The target was a phage XkdN-like protein from Bacillota. Its binding site combined a strand segment with neighboring helices and loops, offering a mixture of hydrophobic and polar side chains. The binder was a nanobody, numbered here sequentially along its chain, as is the target. All structures and binding effects were computed, not measured.

Target sequence: MSLTAFLKENVPNPFDEVNFVVSERFRDENGDPVAWKLRAMNPEKSLLSSDNAMCIDKKGNADFKVSAYYKNIVVNSVVFPNLYDKSLQDSYNVMSPDDLLNVMLNSREFNRLLKKCQEINGLDKDFDILKDEVKN

Starting nanobody: QVQLQESGGGLVQAGGSLRLSCAGSGRTSSILLMAWFRQAPGKEREFVSSIIWALGDTVYRDSVKGRFTIARDNAANAVYLQMNSLKPEDTAVYYCAAILNDNDPWYWGQGTQVTVSS

This is the structural model for those sequences.
Amino acid sequence: MSLTAFLKENVPNPFDEVNFVVSERFRDENGDPVAWKLRAMNPEKSLLSSDNAMCIDKKGNADFKVSAYYKNIVVNSVVFPNLYDKSLQDSYNVMSPDDLLNVMLNSREFNRLLKKCQEINGLDKDFDILKDEVKN
Amino acid sequence: QVQLQESGGGLVQAGGSLRLSCAGSGRTSSILLMAWFRQAPGKEREFVSSIIWALGDTVYRDSVKGRFTIARDNAANAVYLQMNSLKPEDTAVYYCAAILNDNDPWYWGQGTQVTVSS
Repeated sequence: MSLTAFLKENVPNPFDEVNFVVSERFRDENGDPVAWKLRAMNPEKSLLSSDNAMCIDKKGNADFKVSAYYKNIVVNSVVFPNLYDKSLQDSYNVMSPDDLLNVMLNSREFNRLLKKCQEINGLDKDFDILKDEVKN
Repeated sequence: QVQLQESGGGLVQAGGSLRLSCAGSGRTSSILLMAWFRQAPGKEREFVSSIIWALGDTVYRDSVKGRFTIARDNAANAVYLQMNSLKPEDTAVYYCAAILNDNDPWYWGQGTQVTVSS
């Protein structure tokens, strides 16, 4: 069996950057909208996104914070602008990527970005209906 | 609205294996995450394992890591929990649970009894 099908040069990059205009409020010096650059998460980032959203108390009860999960997905999918950049965070008087998103984007803009991040990561696939086989 | 039905519970000797299954009905297209919890008599219900439905990312309680595996059963469109190397301490009612992408509260199944004898 040849490994040719799996060689990097023969396989499209699964982490290619995707350009997406989140909001026309972000413009360059020519007045043109600047696209954000997004990339699908690798397995480590994907696992961390869910791990960091799972909250387990001392009694073993668990809550999964859906809003935190979605923020983690967005933070881990955005390549540009660099949400960790200190100058960018300072310009909004925040100290984290999560807080930056809260002040840079209104709810509509964030939801557009979130939807795109879900799409590139495969989270937008409909869950197939679990069918109970009818057994007579 | 989602209804969950567990199956596969039973009696097994320590060191043995069981597979639990959970089938969902209703608005299953909105499921973000499926999970298993368990409750032993006189104890609080505790988290066991979860899986992000679309991505397959899993989380496990430390005490079951390496022994239990949660997975989507593509052939049956169900979630299962493979439990290996069972211990008497694993004796509990096991509940399937789900979180939908539009709210935080867990939806719960009816539970299935797992009993591990010495």

In the starting model, the nanobody's framework lay against the target's strands, with binder F47 covering target M54, I56 and A62. All three CDR loops took part, and each contributed a side chain around target F64. Every mutant was built on the running best and compared with it.

Here I99→V, in CDR3, raised predicted binding. Valine, one carbon smaller than isoleucine, still rested on target F64, while binder S29 gained a contact with target D126. The smaller branched side chain may have let the nanobody settle more comfortably. This mutant became the running best.

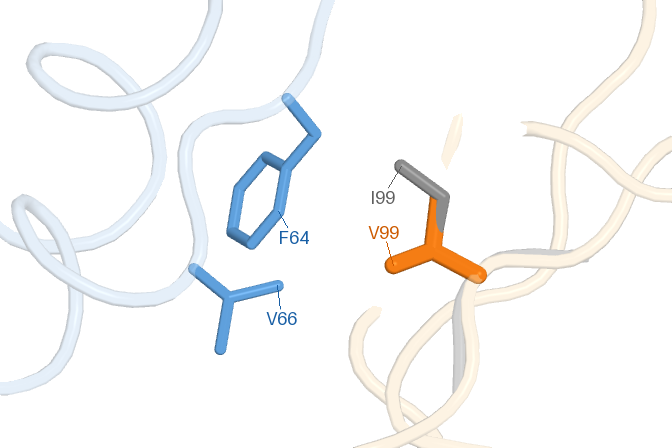
I99→V beside target F64 and V66, with the old side chain gray, the new one orange and target residues blue. Only one of the repeated predictions is pictured each time, with dashes for its possible hydrogen bonds; a bond that most other predictions lack is treated as absent in the text.

The model indicated that S30→A + W53→I + N103→S strengthened the interface. In CDR2, isoleucine took over tryptophan's contact with target F127, and binder M34 and R72 newly reached target F127 and L130. Removing the bulky ring may have made room for them, though no replacement was tested alone. Neither A30 in CDR1 nor S103 in CDR3 held a steady contact. All three were carried forward.

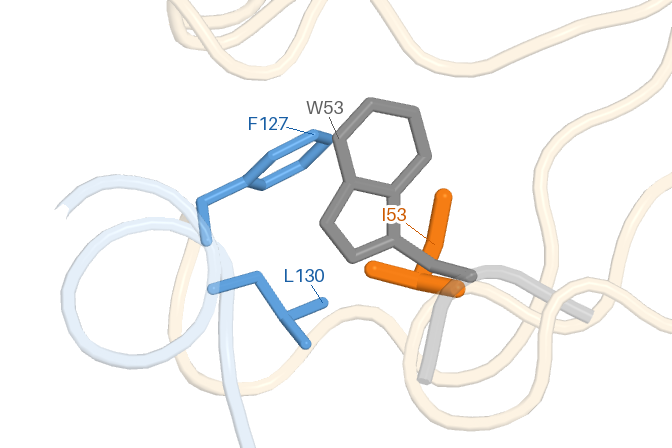
W53→I with target F127 and L130.

A54→P + T58→I, both in CDR2, weakened predicted binding and was dropped. Proline met target L123 as alanine had, and position 58 still only grazed target L47, but binder R72 lost target L130. Proline restricts the backbone and might have disturbed the loop, although the two effects could not be separated.

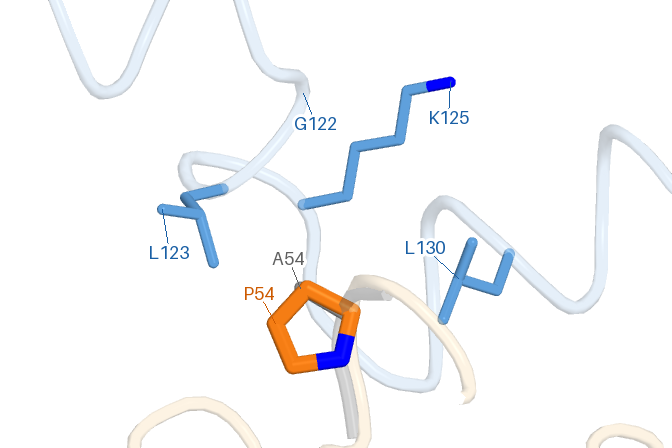
A54→P with target G122, L123, K125 and L130.

For S50→F + D57→N, also in CDR2, the predicted interface was far worse than that of the running best. Binder S50 had hardly reached target M54, whereas phenylalanine pressed against both M54 and F64. Asparagine preserved aspartate's hydrogen bonding to target S46, but binder E46 lost target G60. Crowding by the ring or loss of the negative charge could have been responsible.

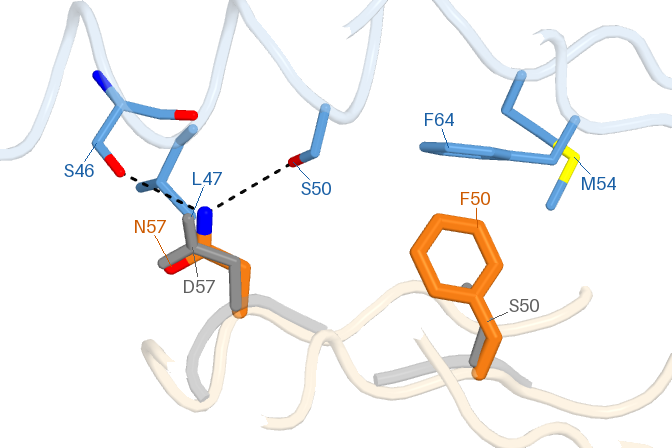
S50→F + D57→N with target S46, L47, S50, M54 and F64.

Here D57→Y sharply lowered predicted binding. Tyrosine gave up the hydrogen bond to target S46, made one to target D51, and lay along that helix. Elsewhere, binder E44 lost its salt bridge to target K59, and binder F47 and I52 lost target M54 and Y69. The large ring apparently gained local contacts at the expense of the wider fit.

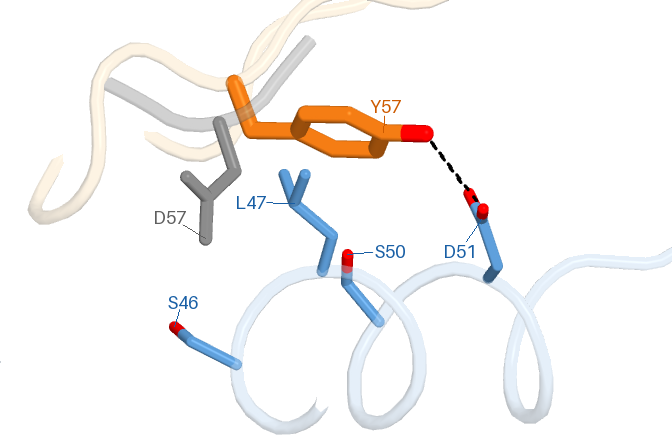
D57→Y with target S46, L47, S50 and D51.

According to the model, L33→M + W106→F greatly weakened the interface. In CDR1, methionine added target M54 to leucine's contact with F64. In CDR3, phenylalanine kept tryptophan's contact with target D63 but not F64, and the salt bridge from binder E44 again disappeared. The smaller ring may have covered the strand less well, but either replacement could have done the harm.

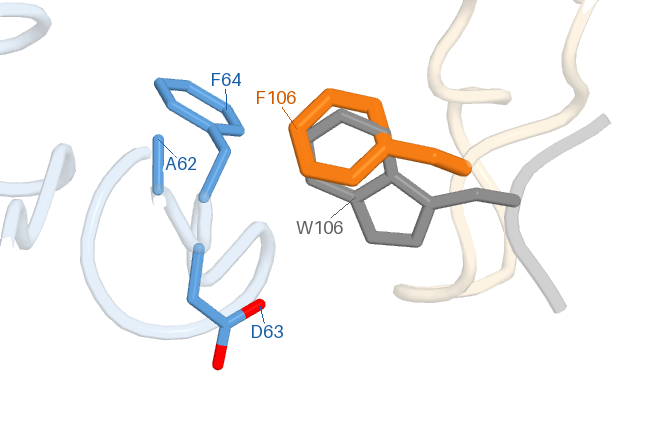
W106→F with target A62, D63 and F64.

D57→I was predicted to weaken binding severely. Isoleucine touched target L47 but could not hydrogen-bond to target S46, and binder E46, F47 and R72 each lost a contact. With the tyrosine and asparagine results, this suggested that the helix suited a short, acidic partner, though the role of charge itself remained uncertain.

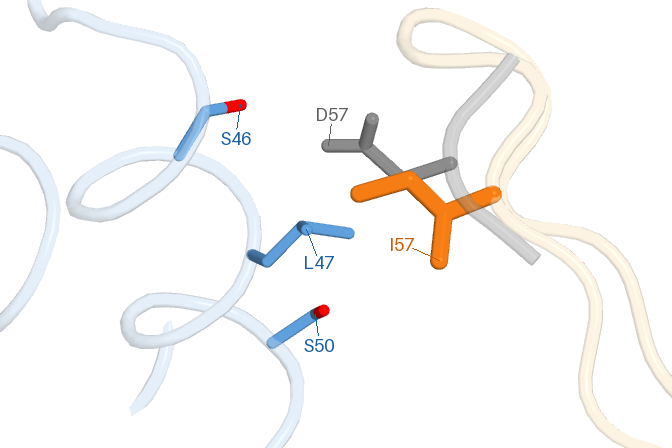
D57→I with target S46, L47 and S50.

The interface computed for V59→L + P105→E was better than that of the running best. Valine in CDR2 had only brushed target S50 and D51, while the longer leucine reached the hydrophobic side chain of target M54. Position 105 in CDR3 had no steady contact before or after, and binder W106 stopped leaning on target D63 and F64. Leucine offered the more visible explanation, but an indirect effect of removing proline was possible. Both replacements joined the running best.

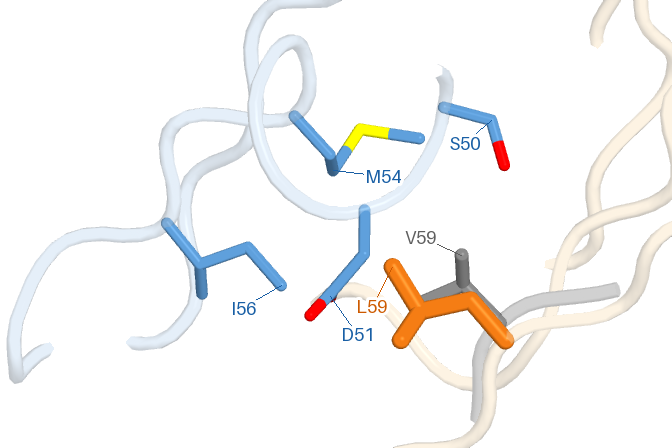
V59→L with target S50, D51, M54 and I56.

Here L32→F + L100→P lowered predicted binding substantially. Leucine 32 in CDR1 had nestled against target V66, Y69 and Y70; phenylalanine traded Y70 for F64. Position 100 in CDR3 remained marginal to target V66. The nanobody shifted, gaining hydrogen bonds through its D104 and W106 but losing CDR1 contacts with target D126 and F127. The new bonds evidently did not compensate.

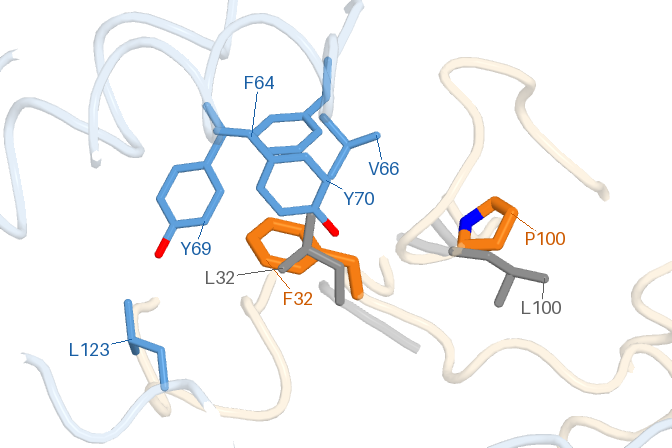
L32→F + L100→P with target F64, V66, Y69, Y70 and L123.

In the model, I52→V + S103→N left the interface about as strong as before. The shorter valine in CDR2 kept target Y69 but lost target S50 and F64, while position 103 skimmed target V66 either way. Binder L32 picked up F64 and binder W106 regained target D63, perhaps offsetting the loss. The running best stayed unchanged.

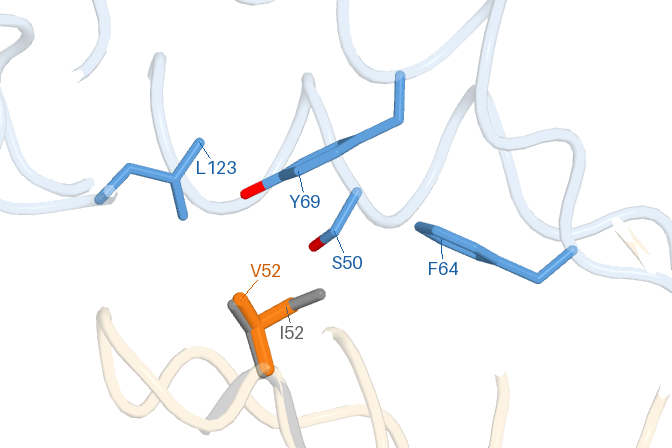
I52→V with target S50, F64, Y69 and L123.

L33→F + I52→P weakened predicted binding drastically. The model could not place the nanobody reliably, so no new contacts could be read. Both original side chains had rested on target F64, and enlarging one while constraining the other's backbone plausibly disrupted that shared fit.

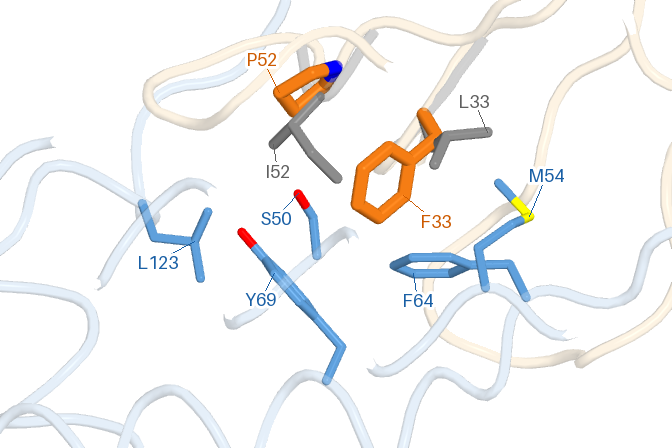
L33→F + I52→P, overlaid on the earlier design's pose, with target S50, M54, F64, Y69 and L123.

With L32→Y + L33→Y + N101→K, the predicted interface fell far below that of the running best. Again no dependable binding orientation emerged. The tyrosines may have been too bulky for the leucines' places against target F64, V66, Y69 and Y70. N101 in CDR3 had bonded to target Y70 through its backbone, so lysine's effect was harder to judge.

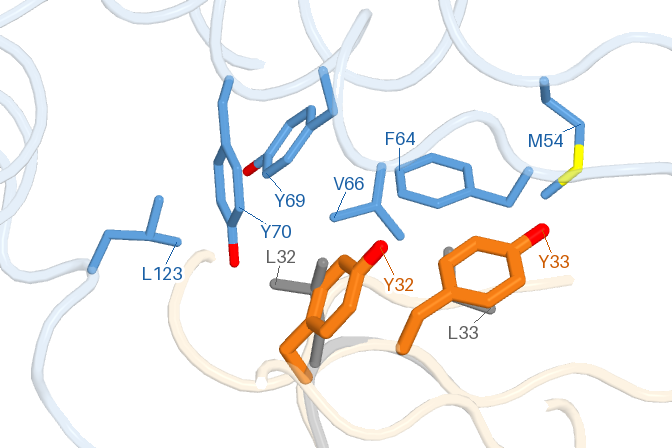
L32→Y + L33→Y, overlaid on the earlier design's pose, with target M54, F64, V66, Y69, Y70 and L123.

Here W106→R alone caused a large drop in predicted binding and left the nanobody's placement uncertain. Tryptophan had covered target A62 and hydrogen-bonded to its backbone. Arginine can also donate hydrogen bonds, but its flexible, charged chain was presumably a poor substitute for a broad, rigid ring.

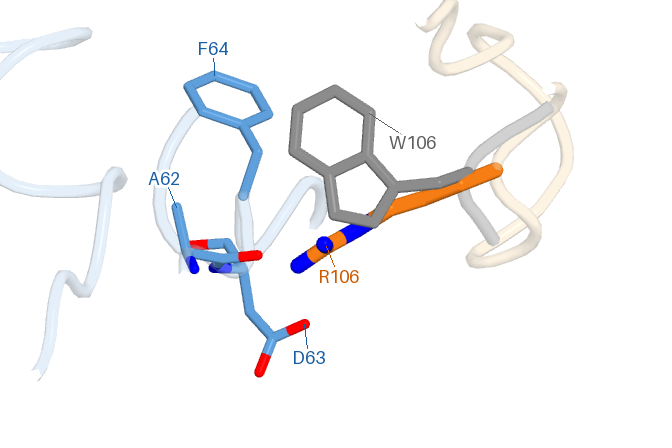
W106→R, overlaid on the earlier design's pose, with target A62, D63 and F64.

The model suggested that L32→I + L59→N weakened the interface. Isoleucine, which branches closer to the backbone, kept target V66 and gained F64 but lost both Y69 and Y70. Polar asparagine gave up leucine's contact with target M54. Each replacement thus removed hydrophobic packing, and either could have explained the decline.

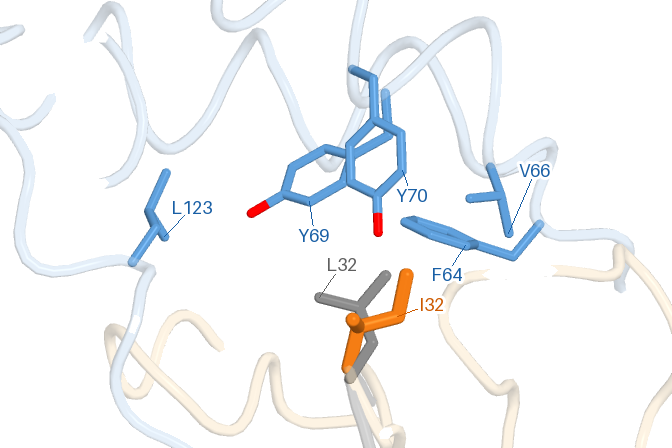
L32→I with target F64, V66, Y69, Y70 and L123.

M34→F + N101→T + D104→G reduced predicted binding. Phenylalanine in CDR1 still met target F127, and threonine retained the backbone hydrogen bond to target Y70. Glycine in CDR3, however, lost aspartate's contact with target K65 and its hydrogen bond to the backbone of target V66. That was the clearest local cost, though not an isolated one, and binder L32 also slipped off target Y70.

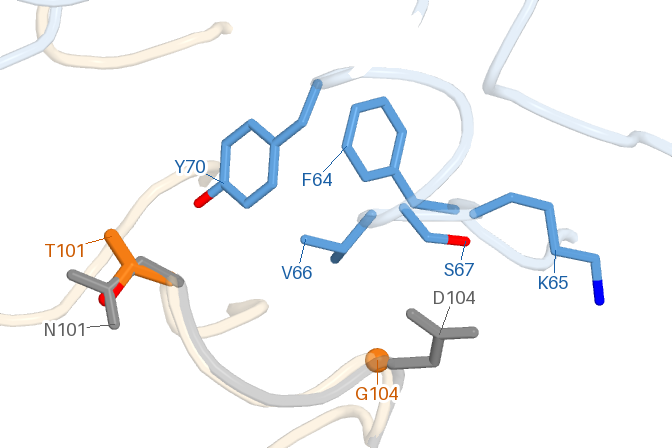
N101→T + D104→G with target F64, K65, V66, S67 and Y70.

The modelled interface for L33→V was worse than that of the running best. Valine still touched target F64, and binder T28 even gained a hydrogen bond to target D128, so the contacts did not explain the result. Since larger residues here had also appeared only in poorer mutants, leucine's particular shape may have mattered.

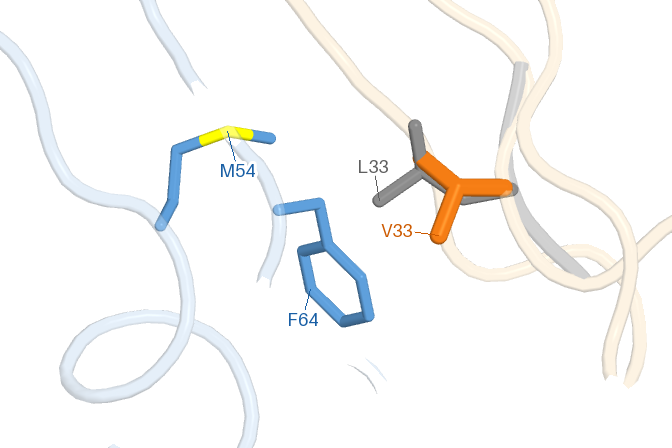
L33→V with target M54 and F64.

Here L55→S + L100→F + W106→Y lowered predicted binding steeply, with no trustworthy model of the complex. Serine removed a hydrophobic CDR2 side chain from target L123, phenylalanine added bulk near target V66, and tyrosine replaced the ring that had bonded to target A62. Any of these could have contributed.

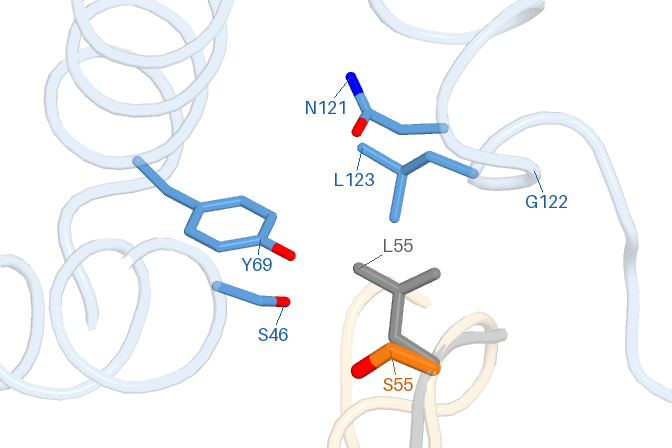
L55→S, overlaid on the earlier design's pose, with target S46, Y69, N121, G122 and L123.

The model indicated that T28→L + L32→F, both in CDR1, greatly weakened the interface. Threonine had just grazed target F127 and D128, and leucine made no lasting contact. Phenylalanine again traded target Y70 for F64, and the nanobody again shifted, losing its CDR1 contacts through S29 and M34. The same pattern beside a different second replacement pointed toward the ring at position 32 as the cause.

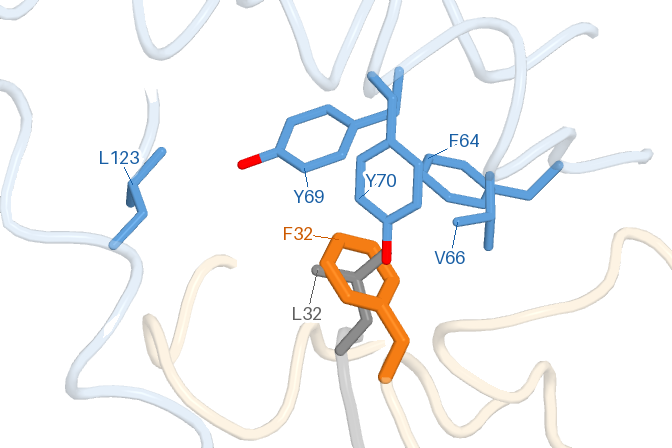
L32→F with target F64, V66, Y69, Y70 and L123.

The best design overall carried S30→A + W53→I + V59→L + I99→V + N103→S + P105→E. Its interface was modelled with confidence and predicted to be far better than the starting one.

Final nanobody: QVQLQESGGGLVQAGGSLRLSCAGSGRTSAILLMAWFRQAPGKEREFVSSIIIALGDTLYRDSVKGRFTIARDNAANAVYLQMNSLKPEDTAVYYCAAVLNDSDEWYWGQGTQVTVSS

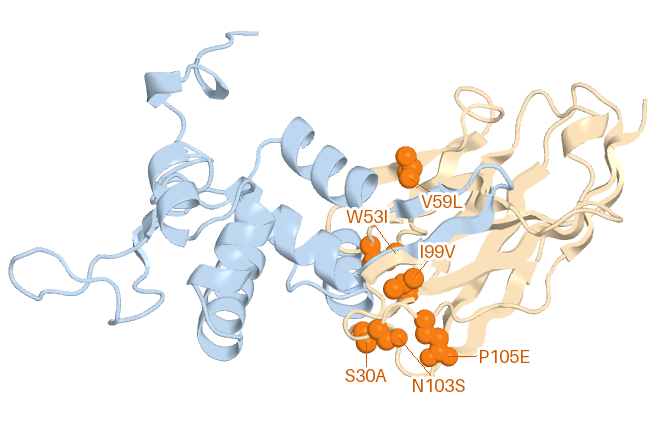
The whole final complex, with the target pale blue, the binder pale orange and side chains that differ from the start as orange spheres.

Against this target, the predictions favored medium-sized aliphatic side chains at the center: binder L33, V99 and isoleucine or valine at 52 around target F64 and Y69, and binder L32 reaching target V66, Y69 and Y70. The best design extended this hydrophobic cover with its I53 and M34 on target F127, L55 on target L123, and L59 beside framework F47 on target M54.

The favored hydrogen-bonding partners were binder D57 for target S46, W106 for the backbone of target A62 and, less certainly, D104 for the backbone of target V66, with binder E44 pairing with target K59. The predictions argued against aromatic rings at binder 32 and 33, against replacing D57 or W106 and, more tentatively, against prolines at 52, 54 and 100. Added local contacts tended to be poor trades when the rest of the nanobody lost its fit.